The target is an anti-anti-sigma factor from Streptosporangiales, or possibly one domain of it. Our binder is a nanobody, numbered sequentially along its chain rather than by an antibody scheme.

Target sequence: MTLLSIAIHPFHGFCLVRLAGDLAGDTREPWARTVDGDLLGSGRSRIVVDAARLGFCDLSGLRALMASQRRAEGMGGALRLIGVQGALARLIVVAQVVDQFPPYSGLAHASSWPRPP

Starting nanobody: QVQLVEYGGGSVQAGGYLRLSCVASGSVSSILIMGWYRQAPGKERELVASIHSEIGPDYADSVKGRFTISRDNAKNTVYLQMNSLKPEDTAVYYCAAETLYRVGYDYWGQGTQVTVSS

Structure prediction before any mutation:
């Protein structure tokens, strides 16, 4: 029973995406529809993902995050993570992608464009 | 559990003003985001303004410069000051909240009618 819940909150200059549940092979499609389709497809390329309620993430989930990040960067924006913990935190270290997903202390920090601290 | 109650709706002439309030009770310390939505007859519900605990407010383009959302933490109340009202602002206005513990706006008020006449 794998579910992914996604909440979208537009703010001035960026969009907050809050996740709960699992980001994995079985739940990749809701992610792609929402983030790649709705947000990136509508031109909103400055994205902060709050993963504090994400219970599980596998390599398929991490790859989905990385693919969306690359697309956002290609549009002149960014995809940043806050609330990273658990499986996602371990995957970022094991896959050696900390430079791509640096730690942010919270939403105010992650949403400071163009100069994150 | 969070409960939301809206106050301040009513009828005004175009160019007038109203101030809506949304009083939160229950597990109010868990509230992360509060927002005002509106729904006119035959239209989809739309975000009007929102406020996050860590960052400033955000507004729909149609209300920027006319509406102001603010928060009184001591009273657990969020306000929507609506100035320079237009007939197209006529709608039922809803307060909504999202908590730290659940993703998505799970808590909604009953709504309050705002009617702006020419």
């Amino acid at each position: 029973m794998t579910l992914l819940s996604i909440a979208i909150h537009p703010f001035h200059g960026f969009c907050l995406v809050r996740l709960a549940g699992d980001l994995a092979g079985d739940t990749r499609e809701p992610w792609a529809r929402t983030v790649d389709g709705d947000l990136l497809g509508s031109g909103r390329s400055r994205i902060v993902v709050d993963a504090a309620r994400l219970g599980f993430c596998d390599l398929s989930g991490l790859r989905a995050l990385m693919a969306s990040q690359r697309r956002a960067e290609g549009m002149g924006g960014a995809l940043r993570l806050i609330g990273v913990q658990g499986a996602l935190a371990r995957l970022i270290v094991v896959a050696q992608v900390v430079d791509q997903f640096p730690p942010y202390s919270g939403l105010a920090h992650a949403s400071s464009w163009p100069r994150p601290p | 559990q969070v409960q939301l109650v809206e106050y301040g709706g009513g009828s005004v002439q175009a160019g007038g003003y109203l101030r809506l309030s949304c009083v939160a009770s229950g597990s109010v310390s868990s509230i992360l985001i509060m927002g005002w939505y509106r729904q006119a007859p035959g239209k989809e519900r739309e975000l009007v303004a929102s406020i996050h605990s860590e960052i400033g407010p955000d507004y729909a383009d149609s209300v920027k410069g006319r509406f102001t959302i603010s928060r009184d933490n001591a009273k657990n109340t969020v306000y929507l000051q609506m100035n320079s009202l237009k007939p197209e602002d006529t709608a039922v206005y809803y307060c909504a909240a999202e908590t730290l513990y659940r993703v998505g706006y799970d808590y909604w008020g009953q709504g309050t009618q705002v009617t702006v006449s020419s």

The site spans the target's strand residues from S5 to A20, the turn at H12, and a helical patch at L107 and A108. The nanobody's CDR1 and CDR3 meet H9 and R18, while CDR2 covers F11 and the helix. Every structure and binding effect we discuss comes from a computer prediction, not a laboratory test. At each step we mutate the best design so far, the parent sequence, and compare the two.

## Step 1: V103I

The V103I variant's predicted grip on the target is looser than before. In CDR3, valine lies against the target's S5 to A7 and R18 to A20. Isoleucine yields no reliable pose, perhaps because its extra carbon crowds these strands.

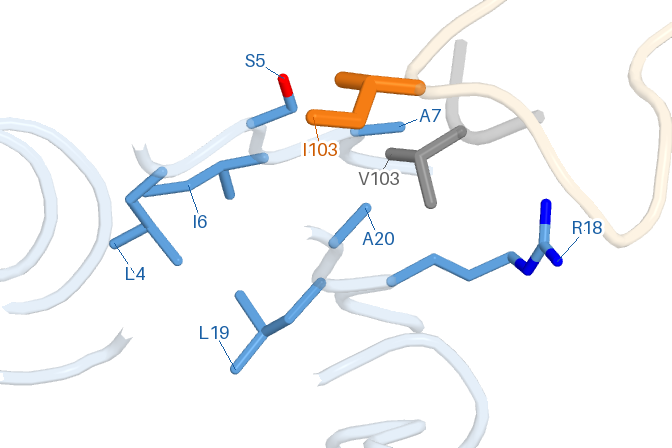
V103I overlaid on the parent's pose near the target's S5, A7, R18 and A20, with the old side chain gray, the new one orange and target residues blue. The close-ups each come from a single predicted structure, whose polar contacts are dashed; some don't hold up in repeat predictions, and the text doesn't count them.

## Step 2: S50K, G56A and Y105W

With S50K, G56A and Y105W together, the nanobody is predicted to bind more strongly than its parent. Serine 50 only grazed the target's P10 and F11; lysine lies along H9 and F11 and hydrogen-bonds to the P10 backbone. Alanine 56 brushes F11 as glycine did, and tryptophan 105 replaces tyrosine against H9. Lysine's reach is a tempting explanation, but we cannot divide the credit. All three mutations enter the parent sequence.

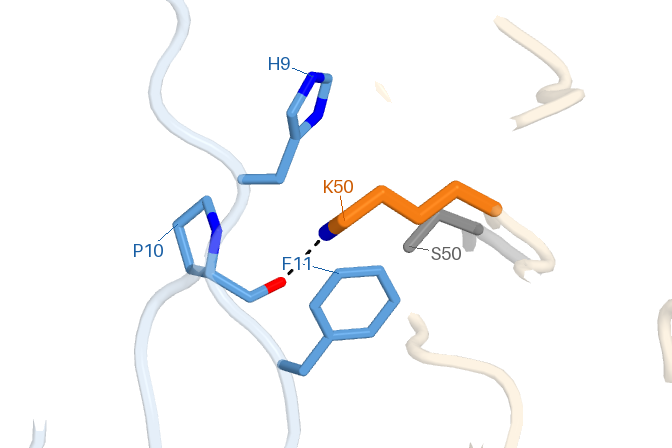
S50K beside the target's H9, P10 and F11.

## Step 3: E98Y

For E98Y, predicted binding worsens sharply. This CDR3 glutamate touches the target's H9 and R18, hydrogen-bonding to the histidine and forming a salt bridge with the arginine. With tyrosine, no dependable pose emerges. A bulky, neutral ring presumably cannot replace a carboxylate between those partners.

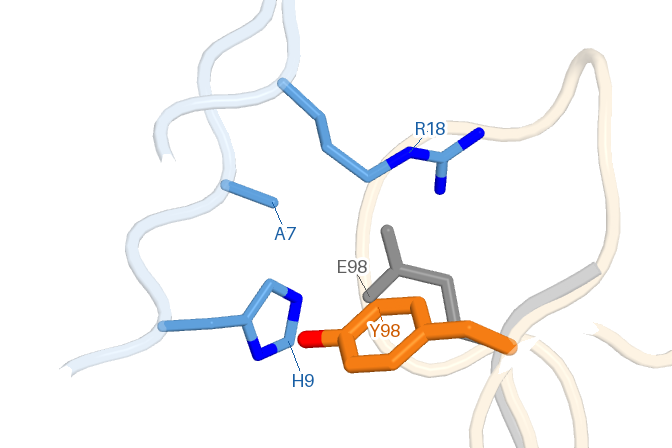
E98Y overlaid on the parent's pose near the target's A7, H9 and R18.

## Step 4: T99N

Next comes the binder carrying T99N, which underperforms the parent in predicted binding. Both residues make a backbone hydrogen bond to the target's R18, so the contacts don't explain the loss. Threonine's branched side chain may help shape CDR3.

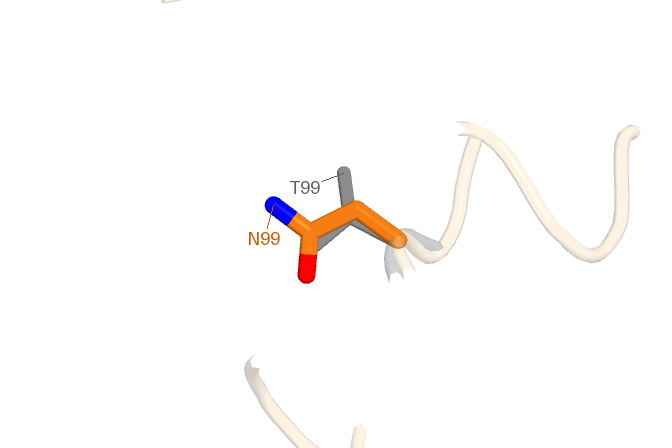
T99N, with no target residue close enough to draw.

## Step 5: S53R

The S53R variant has a tighter predicted grip. Neither serine nor arginine at this CDR2 position keeps steady contact with the target, but the binder's nearby I55 picks up contact with the target's A108. The benefit may therefore be indirect, through how the loop sits. We carry S53R forward.

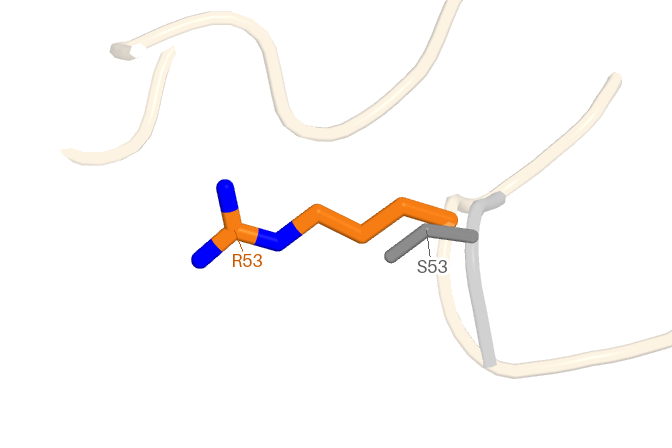
S53R, with no target residue within drawing range.

## Step 6: L32I

The L32I variant is expected to bind less strongly than the parent. In CDR1, leucine and isoleucine both rest against the target's R18. With the partner unchanged, we can only suspect that branching closer to the backbone makes a poorer fit.

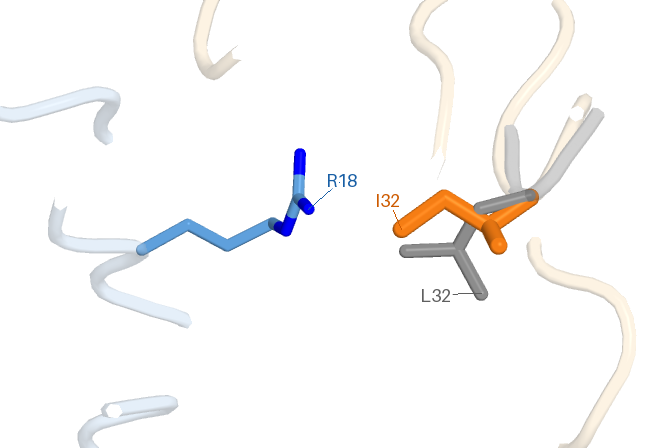
L32I beside the target's R18.

## Step 7: K50W

With K50W, predicted binding holds about level. Tryptophan keeps the hydrogen bond to the target's P10 backbone and the contact with F11, while trading H9 for closer contact with P10. This suggests that reach and a hydrogen-bond donor matter more here than positive charge. Lysine stays in the parent sequence.

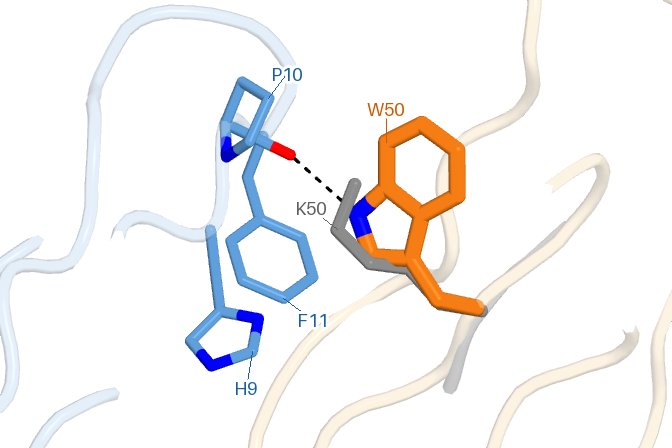
K50W beside the target's H9, P10 and F11.

## Step 8: I33V

Now we have the binder carrying I33V, which falls far short of the parent in predicted binding. Isoleucine in CDR1 sits against the target's H9, and the valine variant cannot be placed with confidence. Only one carbon is gone, but it may be needed for a snug fit against the ring.

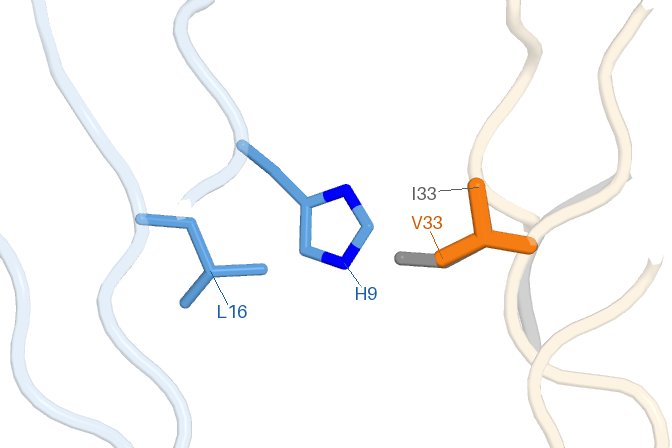
I33V near the target's H9 and L16.

## Step 9: D106N

The modelled grip of the D106N variant is tighter than before. Neither residue at this CDR3 position touches the target steadily, and the binder's R102 actually loses its backbone hydrogen bond to the target's R18. The contacts don't account for the gain, though removing a charge might alter the loop's shape. D106N joins the parent sequence.

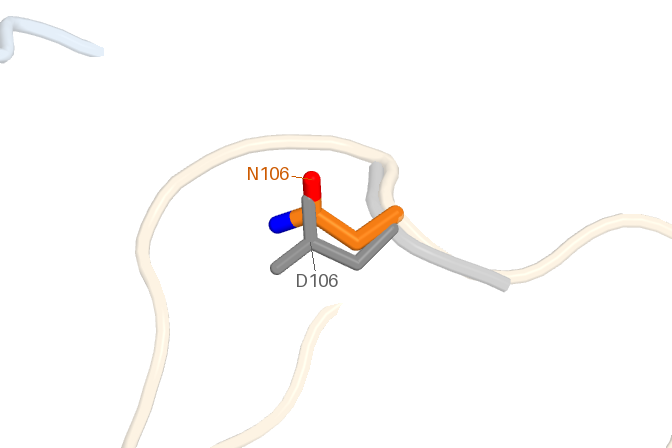
D106N, with no target residue near enough to draw.

## Step 10: Y101F

The Y101F variant is predicted to bind about as strongly as the parent. Tyrosine in CDR3 only skims the target's R53, while phenylalanine makes a backbone hydrogen bond to it. The hydroxyl seems dispensable, and the new bond brings no clear benefit. We keep tyrosine.

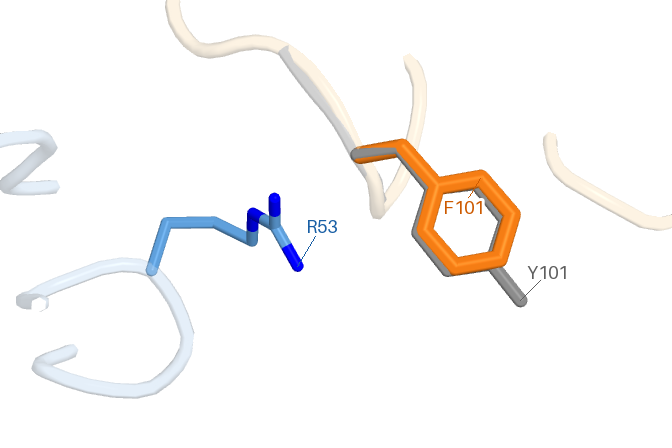
Y101F beside the target's R53.

## Step 11: D58S

For D58S, computed binding worsens greatly. This CDR2 aspartate leans on the target's F11 and hydrogen-bonds to the backbone of H12. Serine leaves the pose uncertain. It is shorter and uncharged, and so probably a poorer partner for the backbone of that turn.

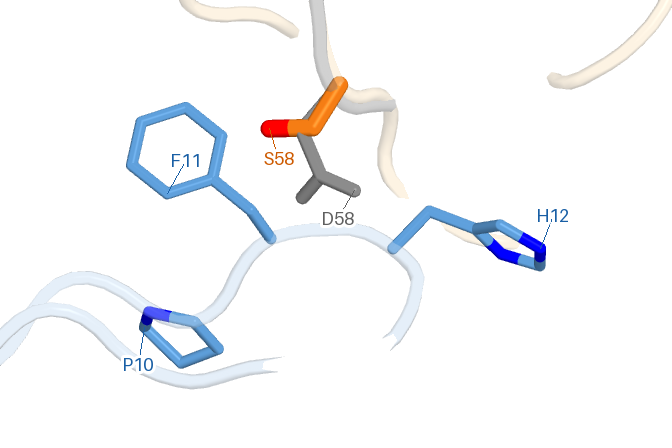
D58S overlaid on the parent's pose near the target's P10, F11 and H12.

## Step 12: I55N

The binder carrying I55N underperforms the parent by a wide margin in predicted binding. Isoleucine nestles among the target's F11, F14, L107 and A108, whereas asparagine retains only F14. A polar amide is likely a poor match for this greasy patch between strands and helix.

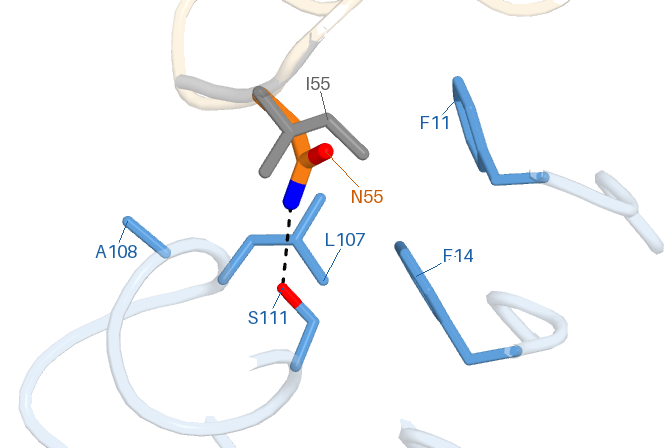
I55N among the target's F11, F14, L107, A108 and S111.

## Step 13: K50W, Y101M and V103Q

With K50W, Y101M and V103Q, the predicted grip is far looser. In the parent, K50 engages the target's H9 to F11, Y101 grazes the target's R53, and V103 now rests on S5, R18 and A20. The variant finds no trustworthy pose. K50W alone was tolerated earlier, and position 103 has already proved sensitive, so glutamine is a suspect, but we cannot separate it from the other changes.

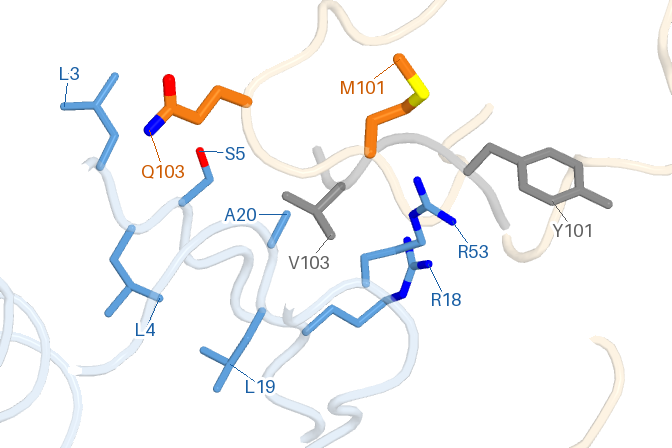
V103Q and Y101M overlaid on the parent's pose near the target's S5, R18, A20 and R53.

## Step 14: L32Y

The L32Y variant is expected to bind much less strongly than the parent. Tyrosine keeps leucine's contact with the target's R18 and adds a hydrogen bond to the target's D50, but the binder's I55 loses touch with A108. The larger ring may shift the nanobody, costing more than the new bond returns.

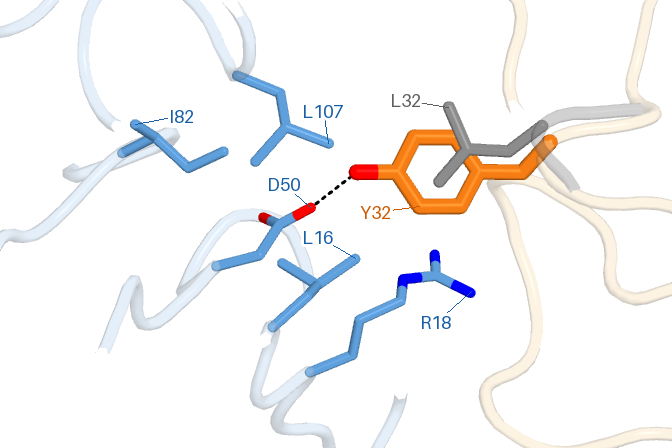
L32Y near the target's L16, R18, D50, I82 and L107.

## Step 15: E54Q

With E54Q, predicted binding drops steeply. This CDR2 glutamate lies against the target's L107 and hydrogen-bonds to the backbone of L107 and A108. Glutamine, although nearly the same shape, gives no convincing pose. Backbone NH groups at the start of a helix often favor a negative charge, which may be what is missing.

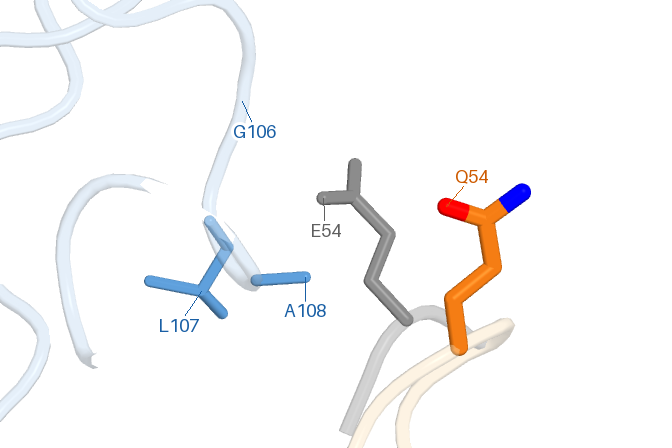
E54Q overlaid on the parent's pose near the target's G106, L107 and A108.

## Step 16: V103H

Here the binder carries V103H, and it trails the parent badly in predicted binding. Valine fits against the target's S5, R18 and A20; with histidine, the placement becomes unreliable. Every variant with a larger residue here has fared worse, which suggests limited room.

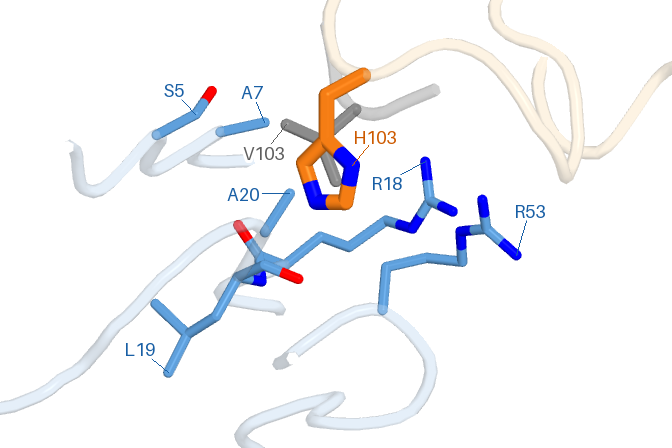
V103H near the target's S5, A7, R18 and A20.

## Step 17: I33V, D58A and L100Y

The variant with I33V, D58A and L100Y has a much looser predicted grip. Valine 33 still touches the target's H9, and tyrosine 100 keeps the backbone hydrogen bond to R18. Alanine 58 retains F11 but loses the bond to H12. Elsewhere, the binder's V103 gains A7 and its I55 loses A108. The result fits the earlier losses at positions 33 and 58, without assigning blame to any one mutation.

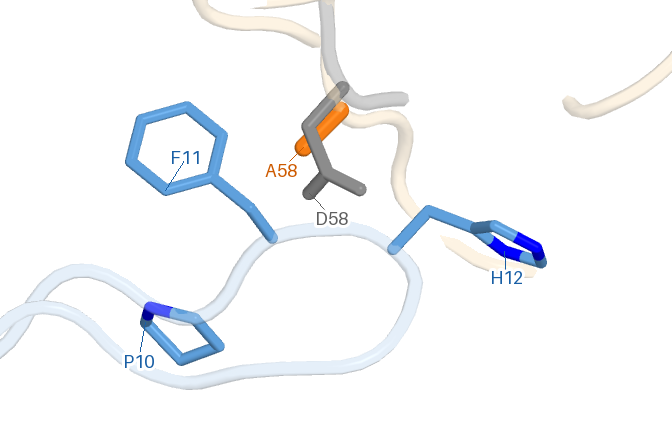
D58A beside the target's P10, F11 and H12.

## Step 18: L100I

The L100I variant is computed to bind about as well as the parent. Both residues hydrogen-bond to the target's R18 through their backbone, which plausibly explains why a similar side chain makes little difference. Leucine stays.

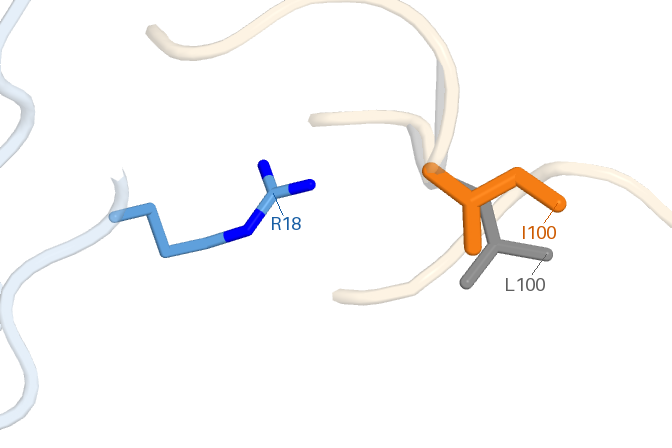
L100I beside the target's R18.

## Step 19: L32A

For L32A, predicted binding worsens severely. Leucine rests on the target's R18, while alanine makes no lasting contact and is probably too short to reach. With isoleucine and tyrosine also falling short, this position appears to need both the right size and the right shape.

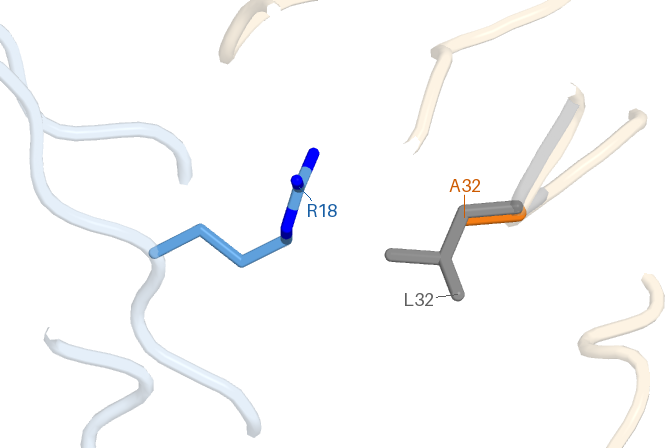
L32A near the target's R18.

## What the target wants

The best design carries S50K, S53R, G56A, Y105W and D106N. It has a confidently modelled interface and is predicted to bind far better than the starting nanobody.

Final nanobody: QVQLVEYGGGSVQAGGYLRLSCVASGSVSSILIMGWYRQAPGKERELVAKIHREIAPDYADSVKGRFTISRDNAKNTVYLQMNSLKPEDTAVYYCAAETLYRVGWNYWGQGTQVTVSS

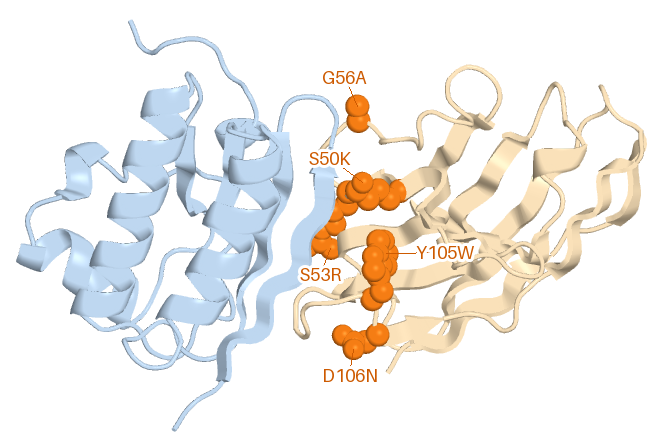
The whole final complex, with the target pale blue, the binder pale orange and side chains that differ from the start as orange spheres.

The predictions favor acidic side chains at the binder's polar anchors: E98 between the target's H9 and R18, E54 at the backbone of L107 and A108, and D58 at the backbone of H12. They also favor closely fitted aliphatic residues: I55 in the patch around the target's F11 and F14, I33 against H9, L32 against R18, and a compact V103 against S5, R18 and A20.

At binder position 50, a long hydrogen-bond donor that reaches the target's P10 backbone suits the models, whether lysine or tryptophan. Positions 99 and 100 hold the target's R18 through their backbone, with threonine preferred to asparagine at 99, while 100 and 101 accept conservative swaps. The binder's R53 and N106 help without steady contact, so loop positions off the interface deserve attention too.

The predictions argue against neutralizing the acidic anchors, making position 55 polar, shortening 33, reshaping 32 or enlarging 103. An added hydrogen bond is no guarantee of better predicted binding if the surrounding fit suffers.